The target is the phage gp6-like head-tail connector protein from Stenotrophomonas.

Target sequence: MAARADLNRLVLLKLGVVDANEAPEAEDYADVDLQVQAKLEELYGDGLIPFDLDADIPAKYMVAISFIVAVELIDDYAAHSRTETLMAGADRGKRALYRYAARPYSGAVVPSEYF

Starting antibody Fv, each chain numbered sequentially: VH: EVTLKESGPALVKPTQTLTLTCTFSGFSLNNEGTAVGWIRQPPGKALEWLANIYSDDDKYYNPSLKNRLTISKDTSKNQVVLTMTNMDPVDTATYYCARVNISGFKVWGQGTMVTVSS VL: DIQMTQSPSSLSASVGDRVTITCLASEDIEKRLAWYQQKPGKAPKLLIYAARRRRSGVPSRFSGSGSGTDYTLTISSLQPEDFATYYCQQVYSNVWTFGGGTKVEIK

The predicted pose of the binder on its target:
């Protein structure tokens, strides 16, 4: 669906393969799509994302997952000059995923008890 | 669509300074990792890289020509300017500007022929 | 500077031939190599980047391979429109270097 295509493009953007107004090459898109699928399966199995492996990805996960996948593809796209930036983004992305999994959107708890 | 076009004089006398302008559209030098570069090709000869300028204003020059080259940008005008001092007949070439990314020179201008003769 | 040694400097081949062009880097460039095609009177076109990644619209008869210092462009079945000069380029360092070029002529 459009969300998967947008995630695949965002991964290629972070690798420096495309820019903001550029369509991906067909072979690059296909290769990224395989890596995105594999990473989504891993994250779902680890309990870090709540959505099924369908074509729709909630917007708040897009940046985190794009960095996490891009790190896996550094050698494939000869993007070693971006390693530090991508790894920092993936680390922030992983922390965000743990935070989302621990605190559901409507699950805030504020004790009002004294004593 | 990304396009680039070179402009400047077609004829320069020996010892003069060449100034070339690359005007581009379809991308911005404000995008991280984006750059514009210059390449030349003497008639019948190989391509020779001259300089790159990046969105963060980092600049890199061909070491054999570094004392003669200056590259600058004007992001508000979508332009990159190359100057080359002390021109000589051996500098006669077609000069190209091109969009740089991690992949190399992705999109090229059509080139402009510069002849150096007295 | 990273020197790029491209060979052969020229070749003649017939339509349908397999053509191989090599590019040797003076040091490991970690697959940060591009291949360009240039037809007479035209600007070069990027064919292959990251040693093996083909751009959209480039025919599948063009393939790139290699790692470390040794890189190859192969045209599996030469066509009349492949008459051109081919250049390799390293983009590993901040100082970019082209190979000397290979002129491919059709017999």
């Amino acid at each position: 669906m459009a969300a998967r295509a947008d995630l695949n493009r965002l991964v290629l953007l972070k690798l420096g393969v495309v820019d903001a107004n550029e369509a991906p090459e067909a072979e690059d898109y296909a290769d990224v799509d395989l890596q995105v699928q594999a990473k989504l399966e891993e994250l779902y199995g680890d309990g870090l994302i709540p959505f099924d492996l369908d074509a729709d990805i909630p917007a708040k996960y897009m940046v985190a997952i794009s960095f996490i996948v891009a790190v896996e593809l550094i050698d494939d796209y000869a993007a070693h000059s971006r390693t530090e930036t991508l790894m920092a983004g993936a680390d922030r992305g992983k922390r965000a995923l743990y935070r989302y999994a621990a605190r559901p959107y409507s699950g805030a708890v504020v004790p009002s008890e004294y004593f | 669509e990304v396009t680039l076009k070179e402009s400047g004089p077609a004829l320069v006398k020996p010892t003069q300074t060449l100034t070339l302008t690359c005007t581009f559209s379809g991308f911005s030098l404000n995008n991280e990792g984006t750059a514009v570069g210059w390449i030349r090709q003497p008639p019948g000869k190989a391509l020779e890289w001259l300089a790159n300028i990046y969105s963060d204003d980092d600049k890199y020059y061909n070491p054999s020509l570094k004392n003669r080259l200056t590259i600058s940008k004007d992001t508000s005008k979508n332009q990159v300017v190359l100057t080359m001092t002390n021109m000589d007949p051996v500098d006669t070439a077609t000069y190209y500007c091109a969009r740089v990314n991690i992949s190399g020179f992705k999109v090229w201008g059509q080139g402009t022929m510069v002849t150096v003769s007295s | 500077d990273i020197q790029m040694t491209q060979s052969p400097s020229s070749l003649s081949a017939s339509v349908g031939d397999r053509v191989t062009i090599t590019c040797l880097a003076s040091e490991d460039i970690e697959k940060r190599l591009a291949w360009y095609q240039q037809k007479p009177g035209k600007a070069p076109k990027l064919l292959i980047y990251a040693a093996r990644r083909r751009r959209s619209g480039v025919p599948s008869r063009f393939s790139g391979s290699g790692s470390g210092t040794d890189y190859t462009l192969t045209i599996s079945s030469l066509q009349p429109e492949d008459f051109a000069t081919y250049y390799c380029q390293q983009v590993y360092s901040n100082v970019w270097t082209f190979g000397g070029g290979t002129k491919v002529e059709i017999k």

All structures and binding effects described here are computed predictions, not measurements.

VL Arg55, in CDR-L2, rests against the target's Glu25 and forms a salt bridge with it. Does R55L raise binding?

Prediction: It doesn't; it lowers it, and the parent stays. The mutant has no reliable modelled placement, but leucine cannot pair with a carboxylate, which may explain the loss.

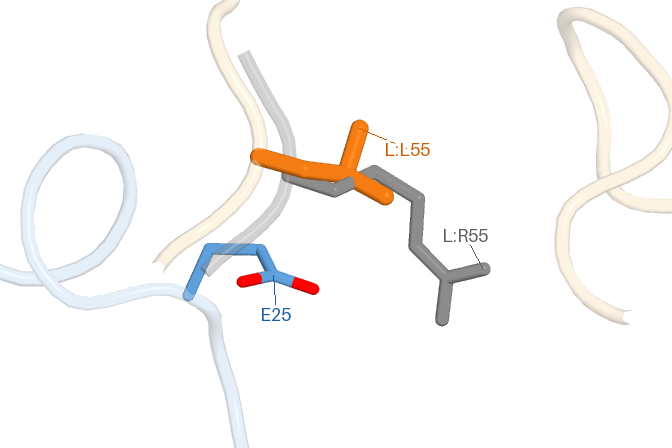
VL R55L beside target Glu25, with the old side chain gray, the new one orange and the target blue. The close-ups each come from a single predicted structure, whose polar contacts are dashed; only those that persist from model to model count as bonds in the text.

VL Arg54 lies against target Glu27, also in a salt bridge. What does R54L do to affinity?

Prediction: Lowers it sharply, so Arg54 stays. With no trustworthy structure of this complex, it is unclear whether losing arginine or introducing leucine does the harm.

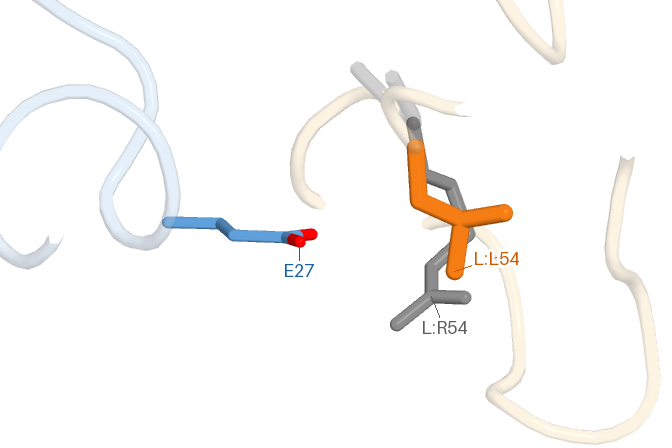
VL R54L with target Glu27.

VH Asn31 grazes target Ala20, while VL Glu30 brushes target Ala78 and His80. How would you rate VH N31S with VL E30R: helps, hurts or neutral?

Prediction: Hurts badly, and neither is kept. The mutant cannot be placed with confidence, and this pair alone cannot show which change is responsible.

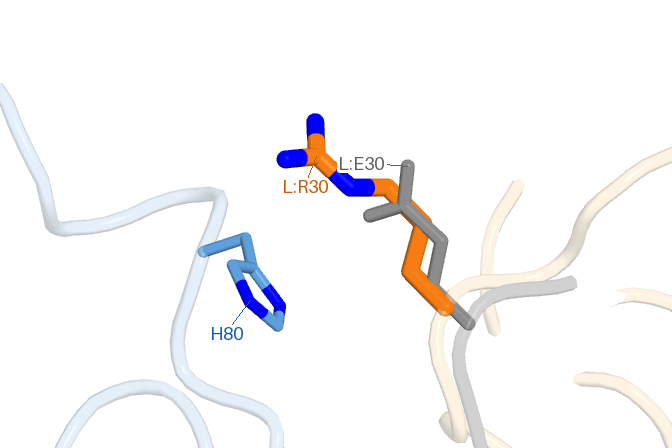
VL E30R with target His80.

VL Ser56 hydrogen-bonds to target Glu25 through both backbone and side chain, and also to the backbone of target Ala26. What is your call on S56D: keep, cut or indifferent?

Prediction: Keep; binding improves, and this becomes the parent. Aspartate gives up the side-chain bond to Glu25, retains the other two and fits against both target residues. That closer fit apparently outweighs bringing two negative charges together.

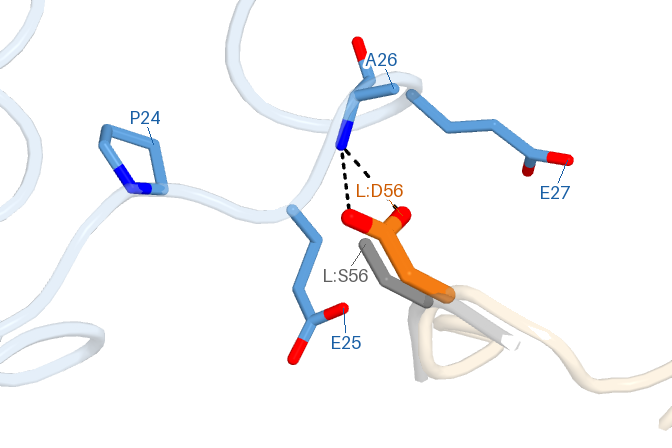
VL S56D with target Pro24, Glu25, Ala26 and Glu27.

VH Lys106, in CDR-H3, forms a salt bridge with target Glu22 and a hydrogen bond to the backbone of target Val17. Would K106H bind better or worse than the parent?

Prediction: Far worse, so lysine stays. No dependable binding geometry emerges. Histidine is shorter and mostly uncharged, so it probably cannot serve both partners.

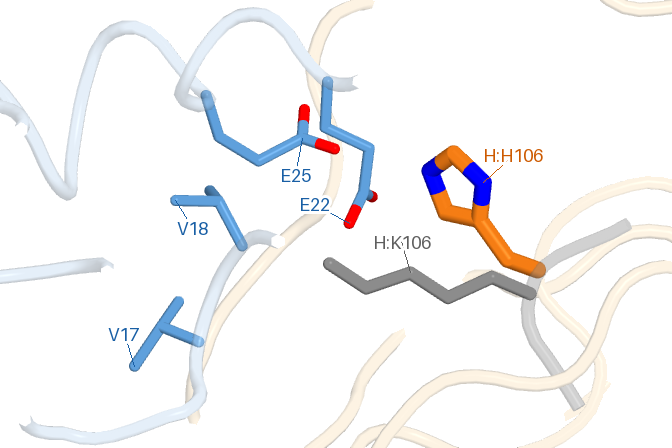
VH K106H with target Val17, Val18, Glu22 and Glu25.

VL Asn94, in CDR-L3, makes no lasting contact with the target. Does N94D raise binding?

Prediction: It doesn't; binding is about flat, and the parent stands. Aspartate does not engage the target either, and the contacts that shift elsewhere seem to have little net effect.

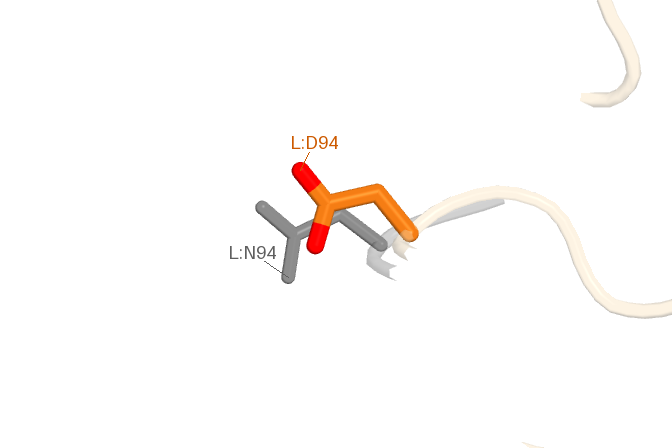
VL N94D, with no target residue near enough to draw.

VL Arg32, in CDR-L1, leans on target Ala78 and hydrogen-bonds to its backbone. What does R32A do to affinity?

Prediction: Raises it, and the change is carried forward. Alanine hardly reaches Ala78. Elsewhere, VH Ile102 meets target Val17 and VL Arg53 bonds to the backbone of target Asp76, while VL Arg54 loses its salt bridge. Removing a long side chain may let the loops settle, though the local contacts do not explain the gain.

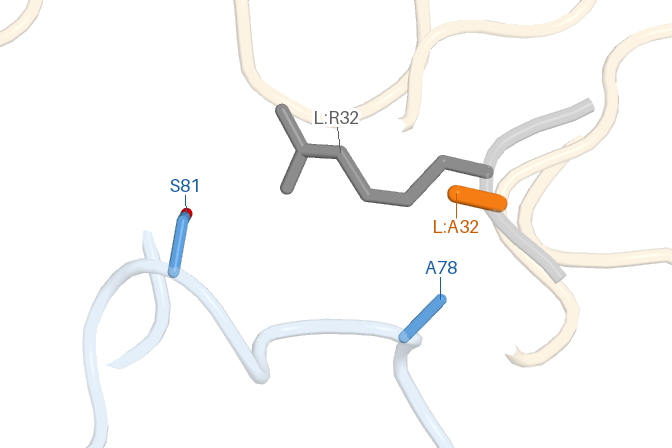
VL R32A with target Ala78 and Ser81.

VH Gly33, in CDR-H1, only skims target Arg82, and VH Phe105, in CDR-H3, has no steady partner on the target. Do G33N and F105A together help, hurt or make no difference?

Prediction: They help, and both enter the parent. VH Asn33 hydrogen-bonds to target Arg82 and the backbones of Leu13 and Val18, and nestles against Gly16 and Asp19. VH Ala105 stays clear of the target. VL Arg54 regains its bridge, while VH Arg99 loses its packing against target Asp19. An amide offers hydrogen bonds that glycine cannot, making it a plausible source of the gain, but neither change is tested alone.

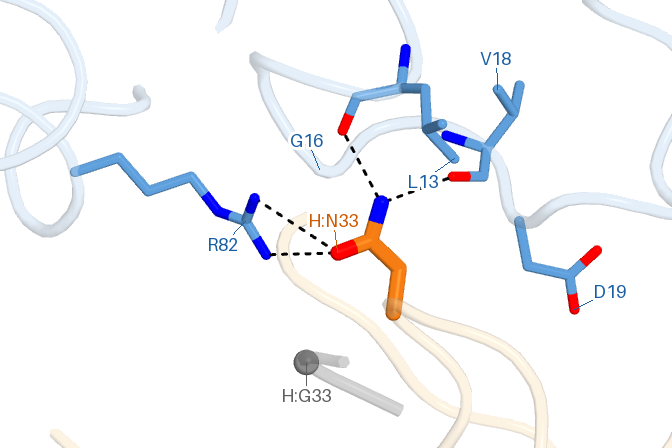
VH G33N with target Leu13, Gly16, Val18, Asp19 and Arg82.

VH Arg99, in CDR-H3, forms salt bridges with target Asp19 and Glu22 and lies against the latter; VL Ala32 just grazes target Ala78. Should VH R99K with VL A32Y be kept or cut, or does it not matter?

Prediction: Cut; binding worsens. Lysine holds both bridges but loses the packing. Tyrosine bonds to the backbones of target Ala78, His80 and Ser81 and presses against Ala78 through His80, while VH Ile102 leaves target Val17. Either change could be responsible, and added contacts evidently do not guarantee a gain.

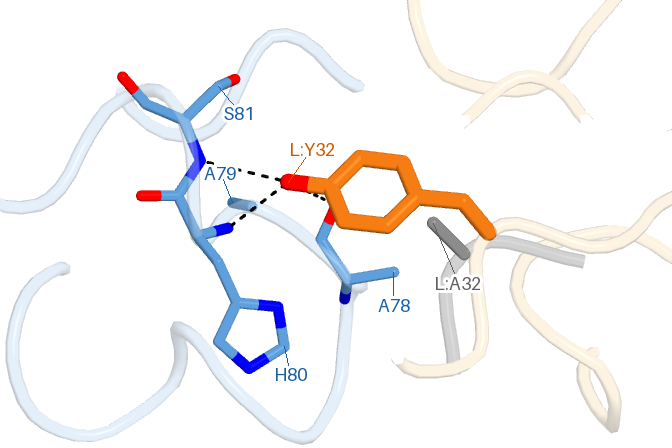
VL A32Y with target Ala78, Ala79, His80 and Ser81.

VH Ser103, in CDR-H3, makes glancing contact with target Val17. Would S103N bind better or worse than the parent?

Prediction: Neither; about the same, so serine stays. Asparagine only brushes target Val17 and Tyr77, probably too lightly to matter.

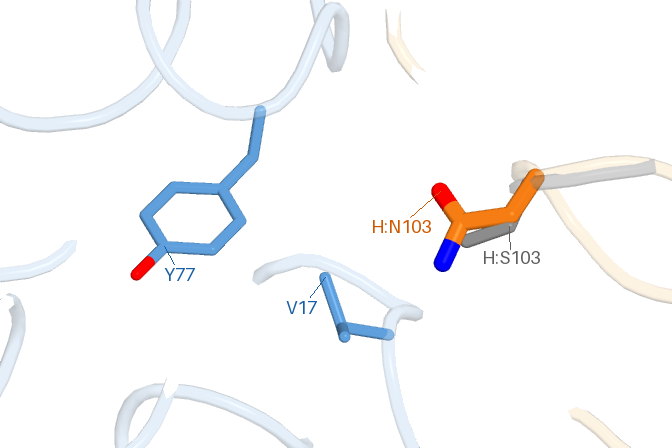
VH S103N with target Val17 and Tyr77.

VL Arg53, in CDR-L2, forms salt bridges with target Asp28 and Asp31, and both rests on and hydrogen-bonds to target Tyr77. Does R53H raise binding?

Prediction: It doesn't; binding is roughly level, and arginine stays. Histidine still rests on Tyr77 and hydrogen-bonds to target Asp28 and Asp76, while VL Arg52 takes over the bridge to Asp31. These replacements may offset the losses.

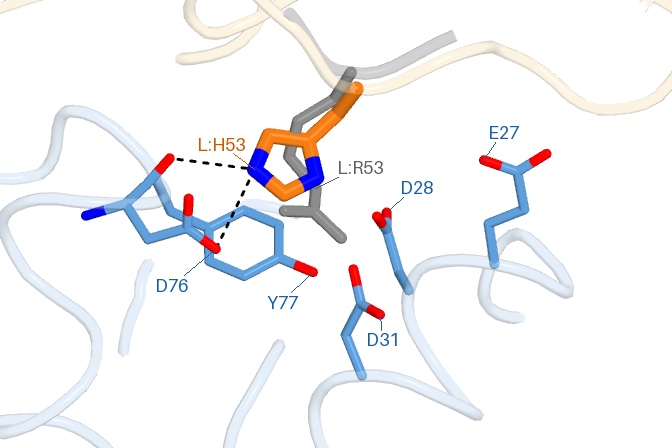
VL R53H with target Glu27, Asp28, Asp31, Asp76 and Tyr77.

VL Asp56 fits against target Glu25 and Ala26, with a hydrogen bond to each. What does D56H do to affinity?

Prediction: Lowers it, so aspartate stays. Histidine bonds to and lies against Glu25 but loses Ala26. Holding Ala26 seems to be worth more than relieving the charge repulsion.

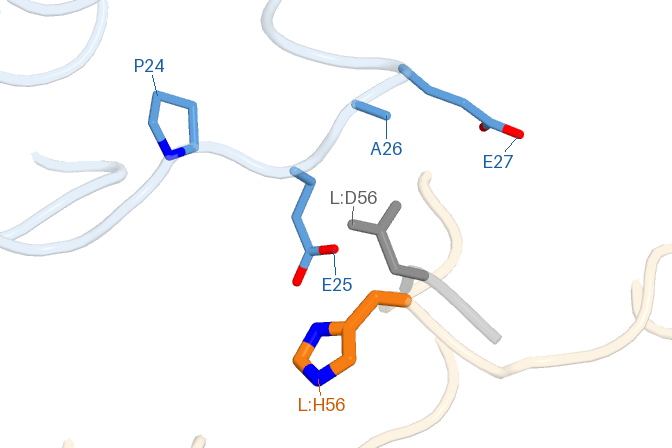
VL D56H with target Pro24, Glu25, Ala26 and Glu27.

VL Tyr92, in CDR-L3, has no persistent target contact. How would you rate Y92R: helps, hurts or neutral?

Prediction: Neutral, and the parent stands. Arginine scarcely reaches target His80 and Ser81, and a positive charge with no acidic partner probably adds little.

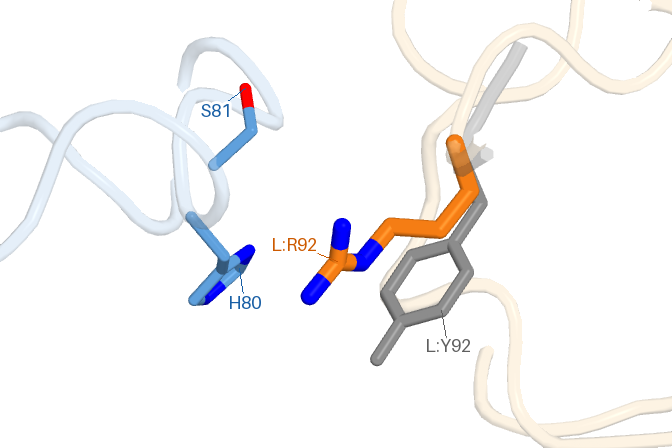
VL Y92R with target His80 and Ser81.

VH Asn31, in CDR-H1, now sits against target Ala20. What is your call on N31S alone: keep, cut or indifferent?

Prediction: Indifferent; binding is about flat, and asparagine stays. Serine trades that contact for a hydrogen bond to target Asn21. This suggests that VL E30R drives the loss in the earlier pair, although the parent differs.

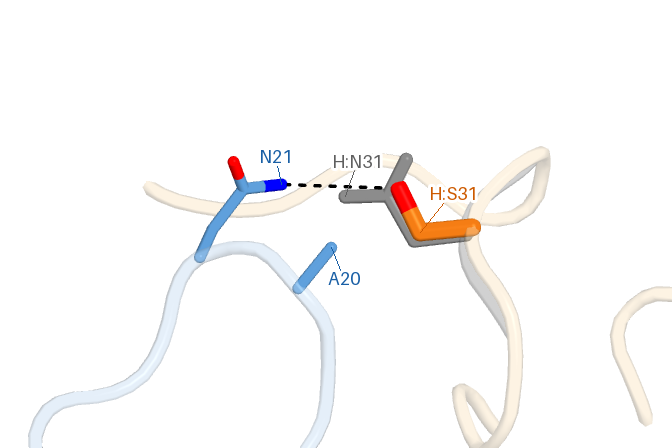
VH N31S with target Ala20 and Asn21.

VL Asp56 holds target Glu25 and Ala26, whereas VL Tyr92 has no regular target partner. Would a mutant with D56Y and Y92H bind better or worse than the parent?

Prediction: Worse, and both are dropped. VL Tyr56 keeps only the backbone bond to Glu25, and VL His92 finds no partner. VL Tyr49 also slips off Glu25, and VL Arg54 loses its bridge. The resemblance to D56H suggests that rings fit poorly at position 56, though the pair does not isolate this.

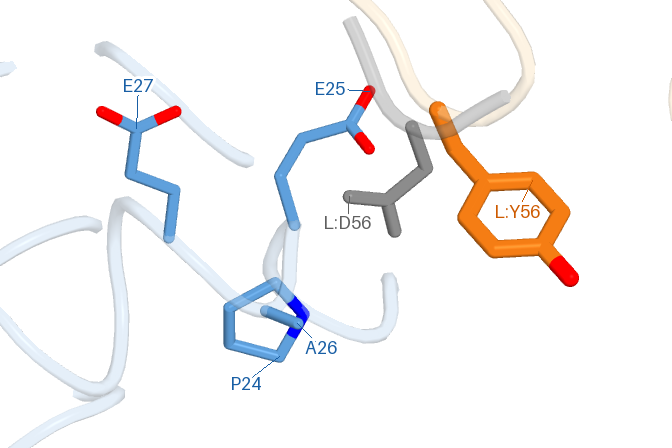
VL D56Y with target Pro24, Glu25, Ala26 and Glu27.

VL Arg54 forms a salt bridge with target Glu27. Does reversing its charge with R54E raise binding?

Prediction: It doesn't; binding is about flat, and the parent stands. Glutamate makes no stable target contact, while VH Glu32 meets target Leu13 and VH Thr34 trades packing for a hydrogen bond to target Asp19. The bridge looks dispensable here, so the large loss with R54L may reflect leucine's hydrophobicity or the different parent.

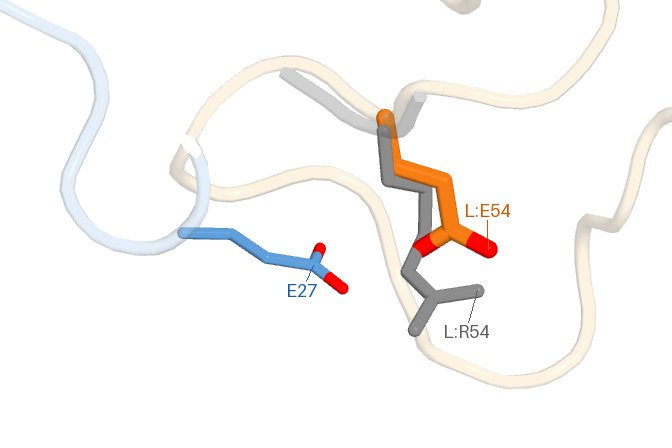
VL R54E with target Glu27.

The best design carries VH G33N and F105A with VL R32A and S56D. It is predicted to bind far better than the start, with a confidently modelled interface.

Its sequence: VH: EVTLKESGPALVKPTQTLTLTCTFSGFSLNNENTAVGWIRQPPGKALEWLANIYSDDDKYYNPSLKNRLTISKDTSKNQVVLTMTNMDPVDTATYYCARVNISGAKVWGQGTMVTVSS VL: DIQMTQSPSSLSASVGDRVTITCLASEDIEKALAWYQQKPGKAPKLLIYAARRRRDGVPSRFSGSGSGTDYTLTISSLQPEDFATYYCQQVYSNVWTFGGGTKVEIK

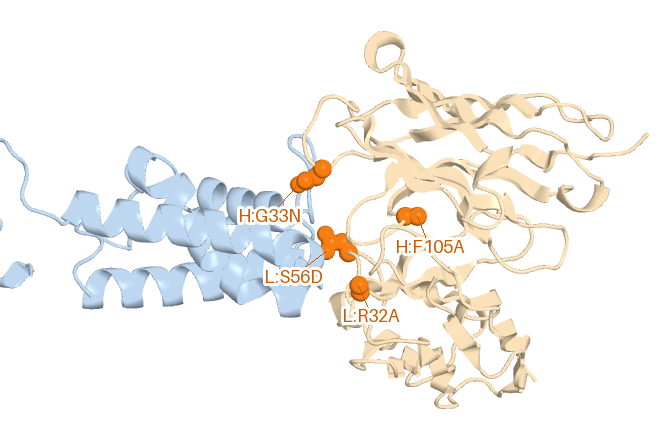
The whole final complex, with the target pale blue, the binder pale orange and side chains that differ from the start as orange spheres.

What, then, does this target want? The predictions favor positive and polar side chains facing its acidic surface. At the target loop from Gly16 to Glu22, they favor long cations, VH Arg99 and Lys106, for the carboxylates, with VH Asn101 bonding to backbone and VH Ile102 supplying hydrophobic contact. They also favor an amide at VH 33, tested only together with alanine at VH 105.

Along target Glu25 to Asp31, they favor VL Arg55 for its salt bridge and a compact VL Asp56 that holds Ala26. VL Tyr49 bonds to target Asp28, and VL Ala50 and Arg53 cover target Tyr77. Charge is negotiable in places, since VL 53 accepts histidine and VL 54 glutamate, and at VL 32 a small alanine is preferred to arginine.

The predictions argue against leucine at VL 54 or 55, histidine at VH 106 and rings at VL 56. Less certainly, they disfavor arginine at VL 30, and VH R99K and VL A32Y are disfavored as a pair. The changes tried at VH 31 and 103 and VL 92 and 94 bring no predicted gain.